# Redesigning a nanobody against a Nakamurella exonuclease

The target is an exonuclease from Nakamurella, possibly a single domain of it: MRADLPGARTRAEQFDQAVLDAAAEMELRWPKDIASIDFAVDDVPPVPAGPIVPHQDIVLDGGVPLTRFTPPGVDSRGRATRARIVVYRRPLELRAGDSGDLADLVAEVLAEQISAVLGGGDAG

The starting nanobody, numbered sequentially along its chain: QVQLQESGGGLVQAGDSLRLSCTTSGSIFRIRRMGWFRQAPGEEREFGASIGLGGFTKYADSVKGRFTISRDNAKNTVYLQMNSLKAEDTAVYYCAARPSYYRDPREGMDYWGQGTQVTVSS

Predicted starting complex, target first:
Amino acid sequence: MRADLPGARTRAEQFDQAVLDAAAEMELRWPKDIASIDFAVDDVPPVPAGPIVPHQDIVLDGGVPLTRFTPPGVDSRGRATRARIVVYRRPLELRAGDSGDLADLVAEVLAEQISAVLGGGDAG
Amino acid sequence: QVQLQESGGGLVQAGDSLRLSCTTSGSIFRIRRMGWFRQAPGEEREFGASIGLGGFTKYADSVKGRFTISRDNAKNTVYLQMNSLKAEDTAVYYCAARPSYYRDPREGMDYWGQGTQVTVSS
Repeated sequence: MRADLPGARTRAEQFDQAVLDAAAEMELRWPKDIASIDFAVDDVPPVPAGPIVPHQDIVLDGGVPLTRFTPPGVDSRGRATRARIVVYRRPLELRAGDSGDLADLVAEVLAEQISAVLGGGDAG
Repeated sequence: QVQLQESGGGLVQAGDSLRLSCTTSGSIFRIRRMGWFRQAPGEEREFGASIGLGGFTKYADSVKGRFTISRDNAKNTVYLQMNSLKAEDTAVYYCAARPSYYRDPREGMDYWGQGTQVTVSS
């Protein structure tokens, strides 16, 4: 990364903006819930320490995590933590193929994750 | 595997509405995207509409504004509400499903129904 280019958006910053735009769209659908969720981007999912059980907190595709939800709780130092969704950039970029489809894919996967963790009555 | 059953096709007049349904059955993990394609006589099968598990929709330009896709995830059922039908909408309509995220959500469907005929007379 070239730190001497102020104001220019990197590819990672452009992806971050796509996630923020998608989160804003999700807030229109779930206004009470989105305000309490932090959104973050990582480039790659963590290397699994063991089998990952398919769960509503992870959107898996072909064994690869695309997003992960962490419920609110308490960290190892006893401090309260907010709910958090991490979106993984590289797996989503590989699935989109083209720039035109990436923003739509991010929104679609985020909608799946949020639907799953909120348990919306008609979400499957 | 996944079996798709279409219903609701038939013969209607131009300007009428029709609602297609497609129910999935069989052993399925999750169906990420479901959709409707259509094939007119002598034509290649073309994309109509699709909807993701979280409700994200896509439409072909030729049907945008007239057709509405929806799904009921609890019933594993997808619907196509077709309004303001035209003779050009005459086709066999195929339900299709994709269990994974694909690079082009309008293509690469893994499972297909046998189709239901929609005929729009003038």

All structures and effects on binding here are computed estimates, untested by experiment.

## Round 1

Q: Binder R32, in CDR1, hydrogen-bonds to the target's L60 backbone and forms salt bridges with D61 and E112. What does R to K at position 32 do?

A: The predicted effect is positive, and this design becomes the reference, the one to beat. K32 keeps the L60 and E112 bonds and rests against D61, while binder R103 loses its packing on target R95. The slimmer cation may fit this acidic spot better.

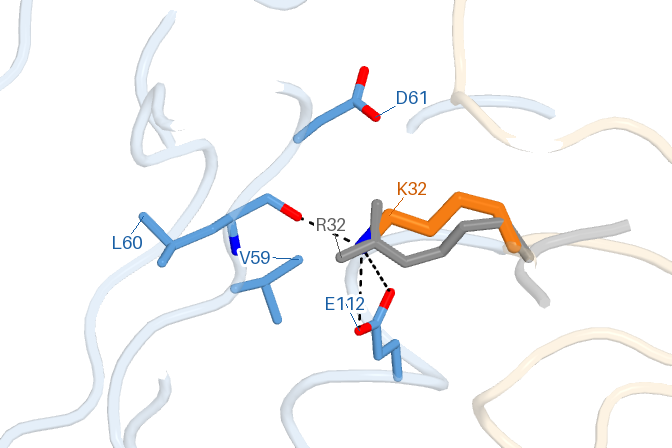
R to K at position 32 beside target L60, D61 and E112, with the old side chain gray, the new one orange and target residues blue. The close-ups each come from a single predicted structure, whose polar contacts are dashed; the text goes by what most predictions agree on, which may be fewer bonds.

## Round 2

Q: In CDR3, binder S100 only grazes target D61. Does S to G at position 100 matter?

A: It comes out behind in the prediction, so S100 stays. G100 still grazes D61, and binder K32 packs against target E112 instead of D61. Glycine may make the loop too flexible.

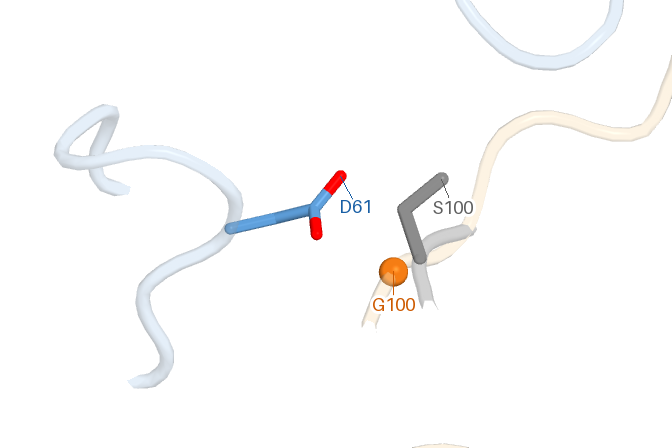
S to G at position 100, near target D61.

## Round 3

Q: Binder K32 contacts target L60, D61 and E112, and binder R33 pairs with target E108. What follows from K to F at position 32 with R to N at position 33?

A: The pair is predicted to be strongly deleterious and is dropped. No reliable binding arrangement emerges. Removing positive charges from an acidic interface is a plausible cause, though neither swap can be blamed individually.

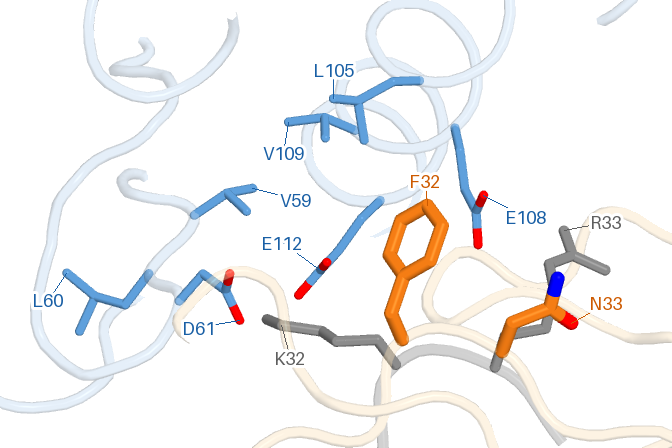
K to F at position 32 and R to N at position 33, overlaid on the reference pose near target L60, D61, E108 and E112.

## Round 4

Q: Binder G54, in CDR2, lightly brushes target W30, A111, E112 and S115, as binder S100 does target D61. How about G to M at position 54 with S to R at position 100?

A: The predicted effect is strongly negative, and the reference stands. M54 packs against target A111, E112 and S115, and R100 against D61 and G62. But the binder shifts, and its K32 loses contacts with L60 and D61. The added bulk may displace it.

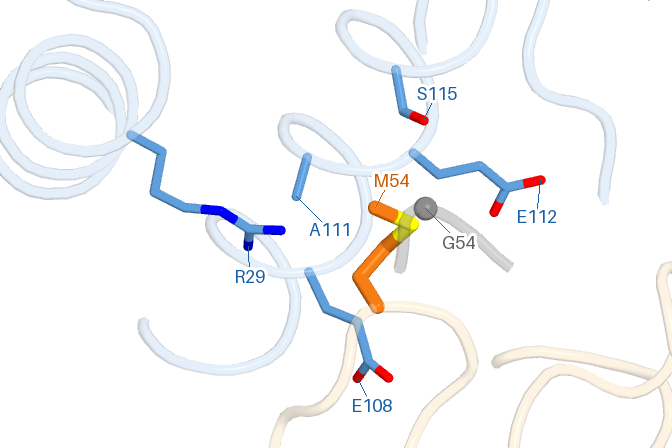
G to M at position 54, near target A111, E112 and S115.

## Round 5

Q: Binder R30 has no lasting target contact, while R33 lies against target E108 in a salt bridge. What comes of R to S at position 30 with R to T at position 33?

A: Together they are predicted to improve binding, and both enter the reference. T33 hydrogen-bonds to E108, and binder F56 and K58 gain packing on target D104. A shorter residue at 33 may let CDR2 settle closer, but either swap could be responsible.

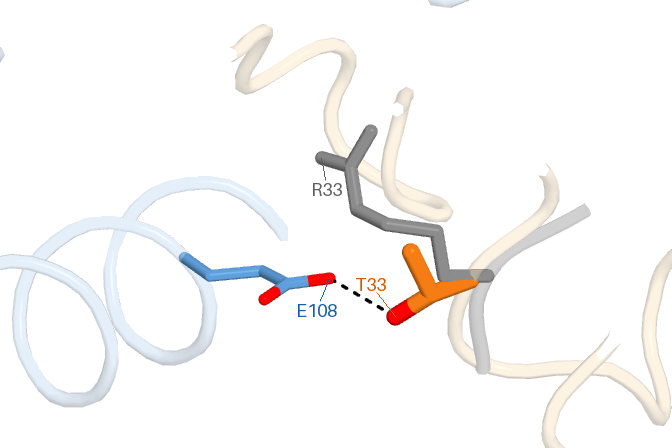
R to T at position 33, beside target E108.

## Round 6

Q: Binder Y101, in CDR3, nestles against target D61, L66, L105, E108 and V109. It hydrogen-bonds to E112 and, through its backbone, to D61. How does Y to K at position 101 fare?

A: It comes out far behind in the prediction, so Y101 stays. The binder cannot be placed with confidence. Despite the acids nearby, lysine probably cannot replace a ring's packing against leucine and valine.

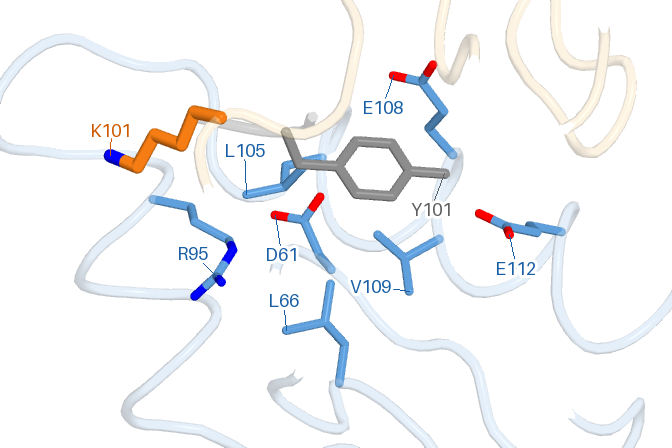
Y to K at position 101, overlaid on the reference pose near target L66, L105, V109 and E112.

## Round 7

Q: Binder Y101 touches both hydrophobic and acidic target residues. What about Y to E at position 101?

A: This is predicted to impair binding severely and is discarded. E101 hardly reaches target D61, the binder moves, and its T33 loses the bond to target E108. Glutamate likely gives up the ring's packing while adding charge repulsion.

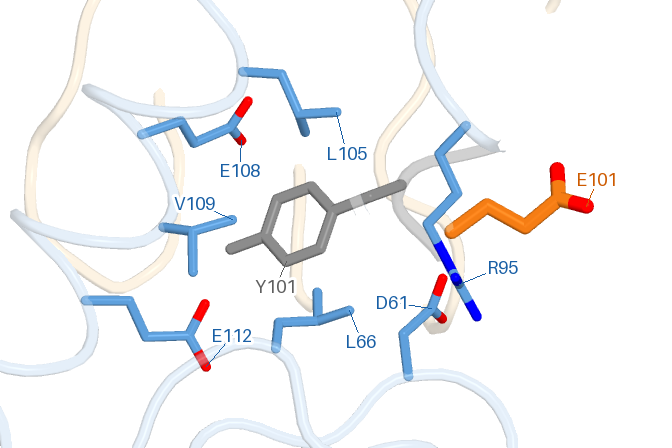
Y to E at position 101, near target D61, E108 and E112.

## Round 8

Q: The backbone of binder Y101 bonds to target D61. What happens with Y to P at position 101?

A: The predicted effect is sharply negative, leaving the reference unchanged. No dependable complex is found. Proline lacks an aromatic ring and a backbone NH, so it may disrupt both packing and hydrogen bonding.

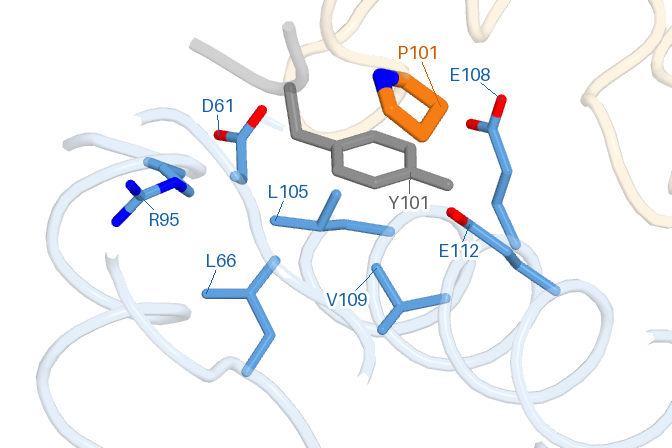
Y to P at position 101, overlaid on the reference pose near target D61, L66 and L105.

## Round 9

Q: In the current reference, the backbone of binder G54 hydrogen-bonds to target R29. What does G to D at position 54 bring?

A: It is predicted to be highly deleterious, so G54 remains. D54 forms a salt bridge with R29 and touches target A111 and E112, but binder F56 and K58 lose their packing on target D104. A side chain here may crowd the loop, outweighing the new charge pair.

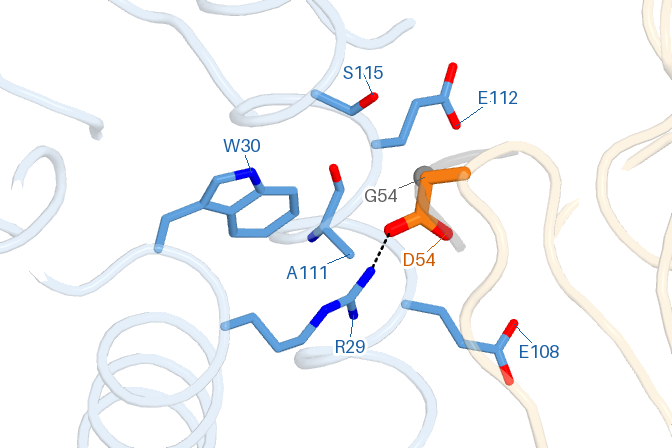
G to D at position 54, near target R29, A111 and E112.

## Round 10

Q: Binder Y101 sits against target L66, L105 and V109, while binder R106 just skims target D101 and D104. What if Y to E at position 101 accompanies R to H at position 106?

A: The prediction puts the pair far behind, and neither swap is kept. The binder's placement is uncertain. E101 was already damaging alone, so this says little about H106.

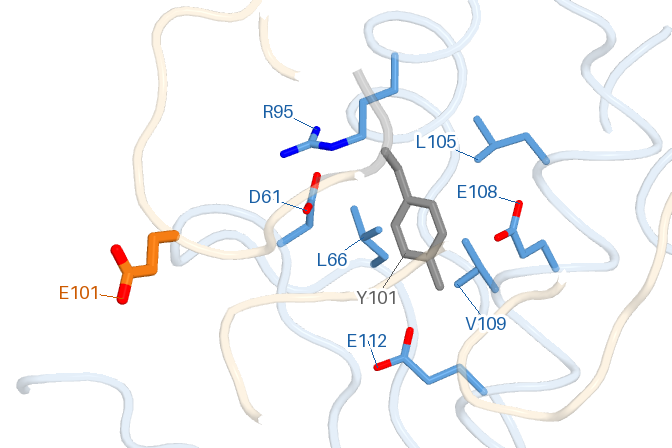
Y to E at position 101, overlaid on the reference pose near target L66, L105 and V109.

## Round 11

Q: Binder Y101 lays its ring on those hydrophobic target residues and bonds to target E112. How does Y to W at position 101 compare?

A: Tryptophan is predicted to impair binding greatly, and Y101 is retained. No convincing arrangement emerges. Being aromatic is apparently not enough, and tyrosine's size and hydroxyl may both matter.

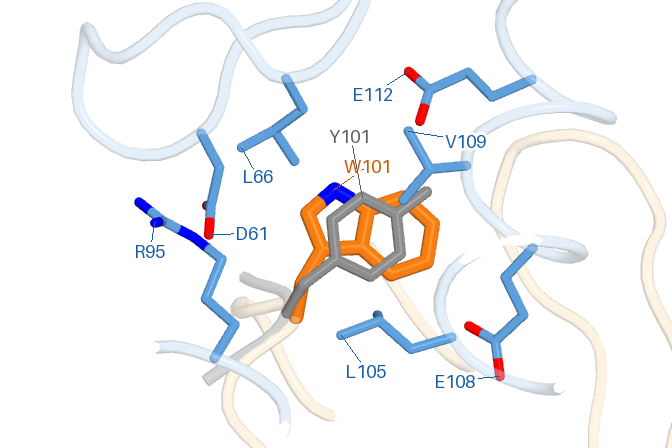
Y to W at position 101, near target L66, L105, V109 and E112.

## Round 12

Q: Binder G54 bonds to target R29, which binder G55 only brushes. What results from G to D at position 54 with G to P at position 55?

A: The predicted effect is strongly negative, and both glycines stay. D54 makes only glancing contact with target R29 and S115, and P55 has no stable partner. Binder K58 gains a salt bridge to target D101 but loses packing on D104, and binder T33 releases target E108. Replacing flexible glycines may distort the turn.

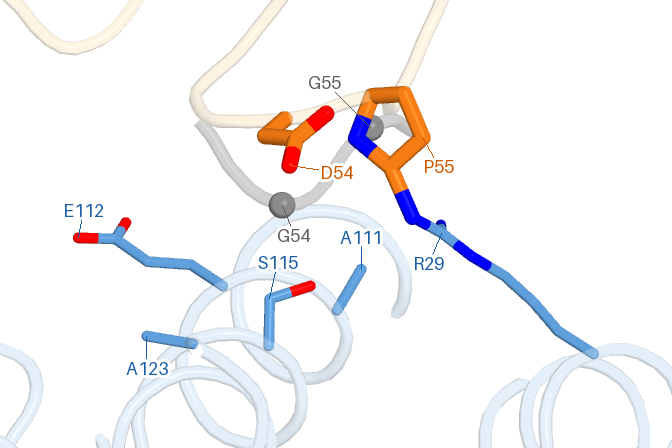
G to D at position 54 and G to P at position 55, near target R29 and S115.

## Round 13

Q: Binder F56, in CDR2, lies against target E25, D104, A107 and E108. What does F to R at position 56 do?

A: It is predicted to be beneficial and joins the reference. R56 still packs against E25, A107 and E108 and forms salt bridges with E25, D104 and E108. Binder R103 also gains one to D104, although binder T33 loses its E108 bond and K58 its D104 packing. Arginine seems to preserve much of the ring's contact while matching the surrounding acids.

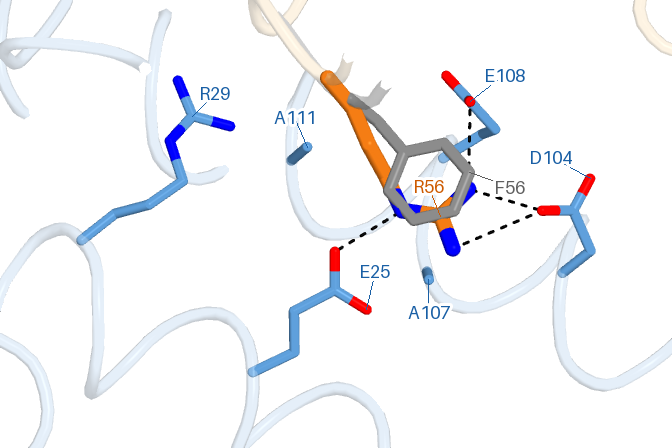
F to R at position 56, near target E25, D104, A107 and E108.

## Round 14

Q: Binder G54 still bonds to target R29 through its backbone. How does G to H at position 54 fare?

A: It comes out far behind in the prediction and is set aside. The H54 backbone bonds to target E108 instead, and binder K32 loses its contacts with target L60 and D61. The site probably needs glycine's small size or backbone freedom.

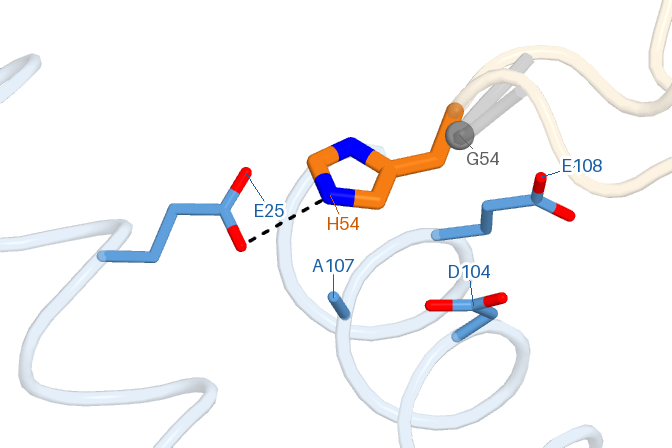
G to H at position 54, with the old binder overlaid on the new pose near target E25, D104, A107 and E108.

## Round 15

Q: Binder T57, in CDR2, makes no persistent contact with the target. Does T to W at position 57 make a difference?

A: It is predicted to be about neutral, so the reference keeps T57. W57 finds no lasting partner either, which suggests that it points away from the interface.

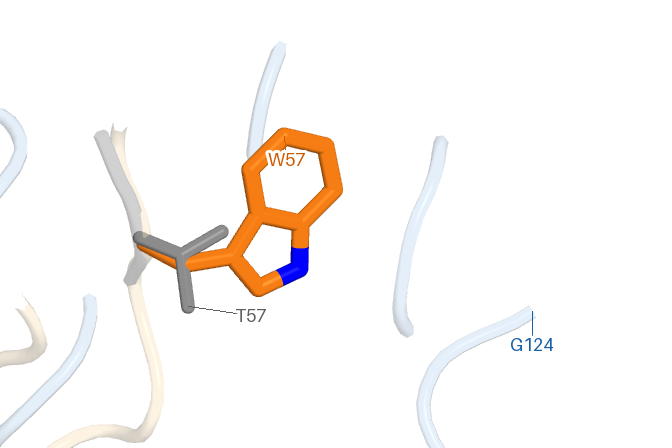
T to W at position 57, with target G124.

## What the predictions favor

The best design is the reference from round 13: QVQLQESGGGLVQAGDSLRLSCTTSGSIFSIKTMGWFRQAPGEEREFGASIGLGGRTKYADSVKGRFTISRDNAKNTVYLQMNSLKAEDTAVYYCAARPSYYRDPREGMDYWGQGTQVTVSS

It carries S30, K32, T33 and R56, and comes out far ahead of the start in the prediction, with a confidently modeled interface.

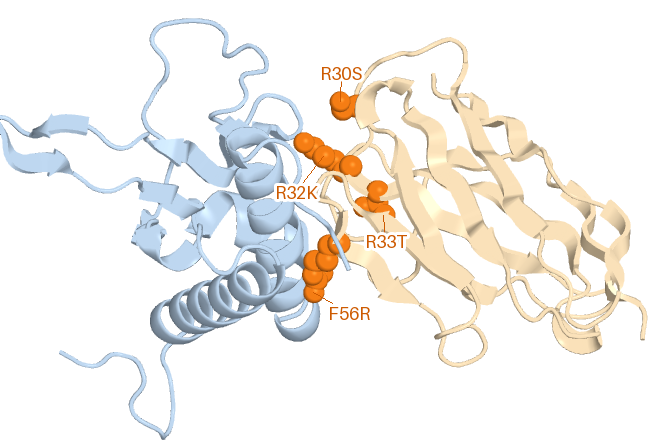
The final complex, with the target pale blue, the binder pale orange and side chains that differ from the start as orange spheres.

The predictions favor a tyrosine anchor with well-placed positive charges around it. Binder Y101 covers target L66, L105 and V109 and bonds to D61 and E112. Binder K32 pairs with target E112, while binder R56, K58 and R103 engage the acidic patch of target E25, D101, D104 and E108. Binder L53 and Y102 add packing, though they, like K58 and R103, are never varied.

Placement seems to count for more than total charge, since exchanging the binder's arginines at 30 and 33 together for small polar residues is favored. The predictions argue against replacing binder Y101, even with tryptophan, against any side chain tried at G54, and less strongly against glycine at 100. A new local contact appears to be worth little if it unseats the rest of the interface.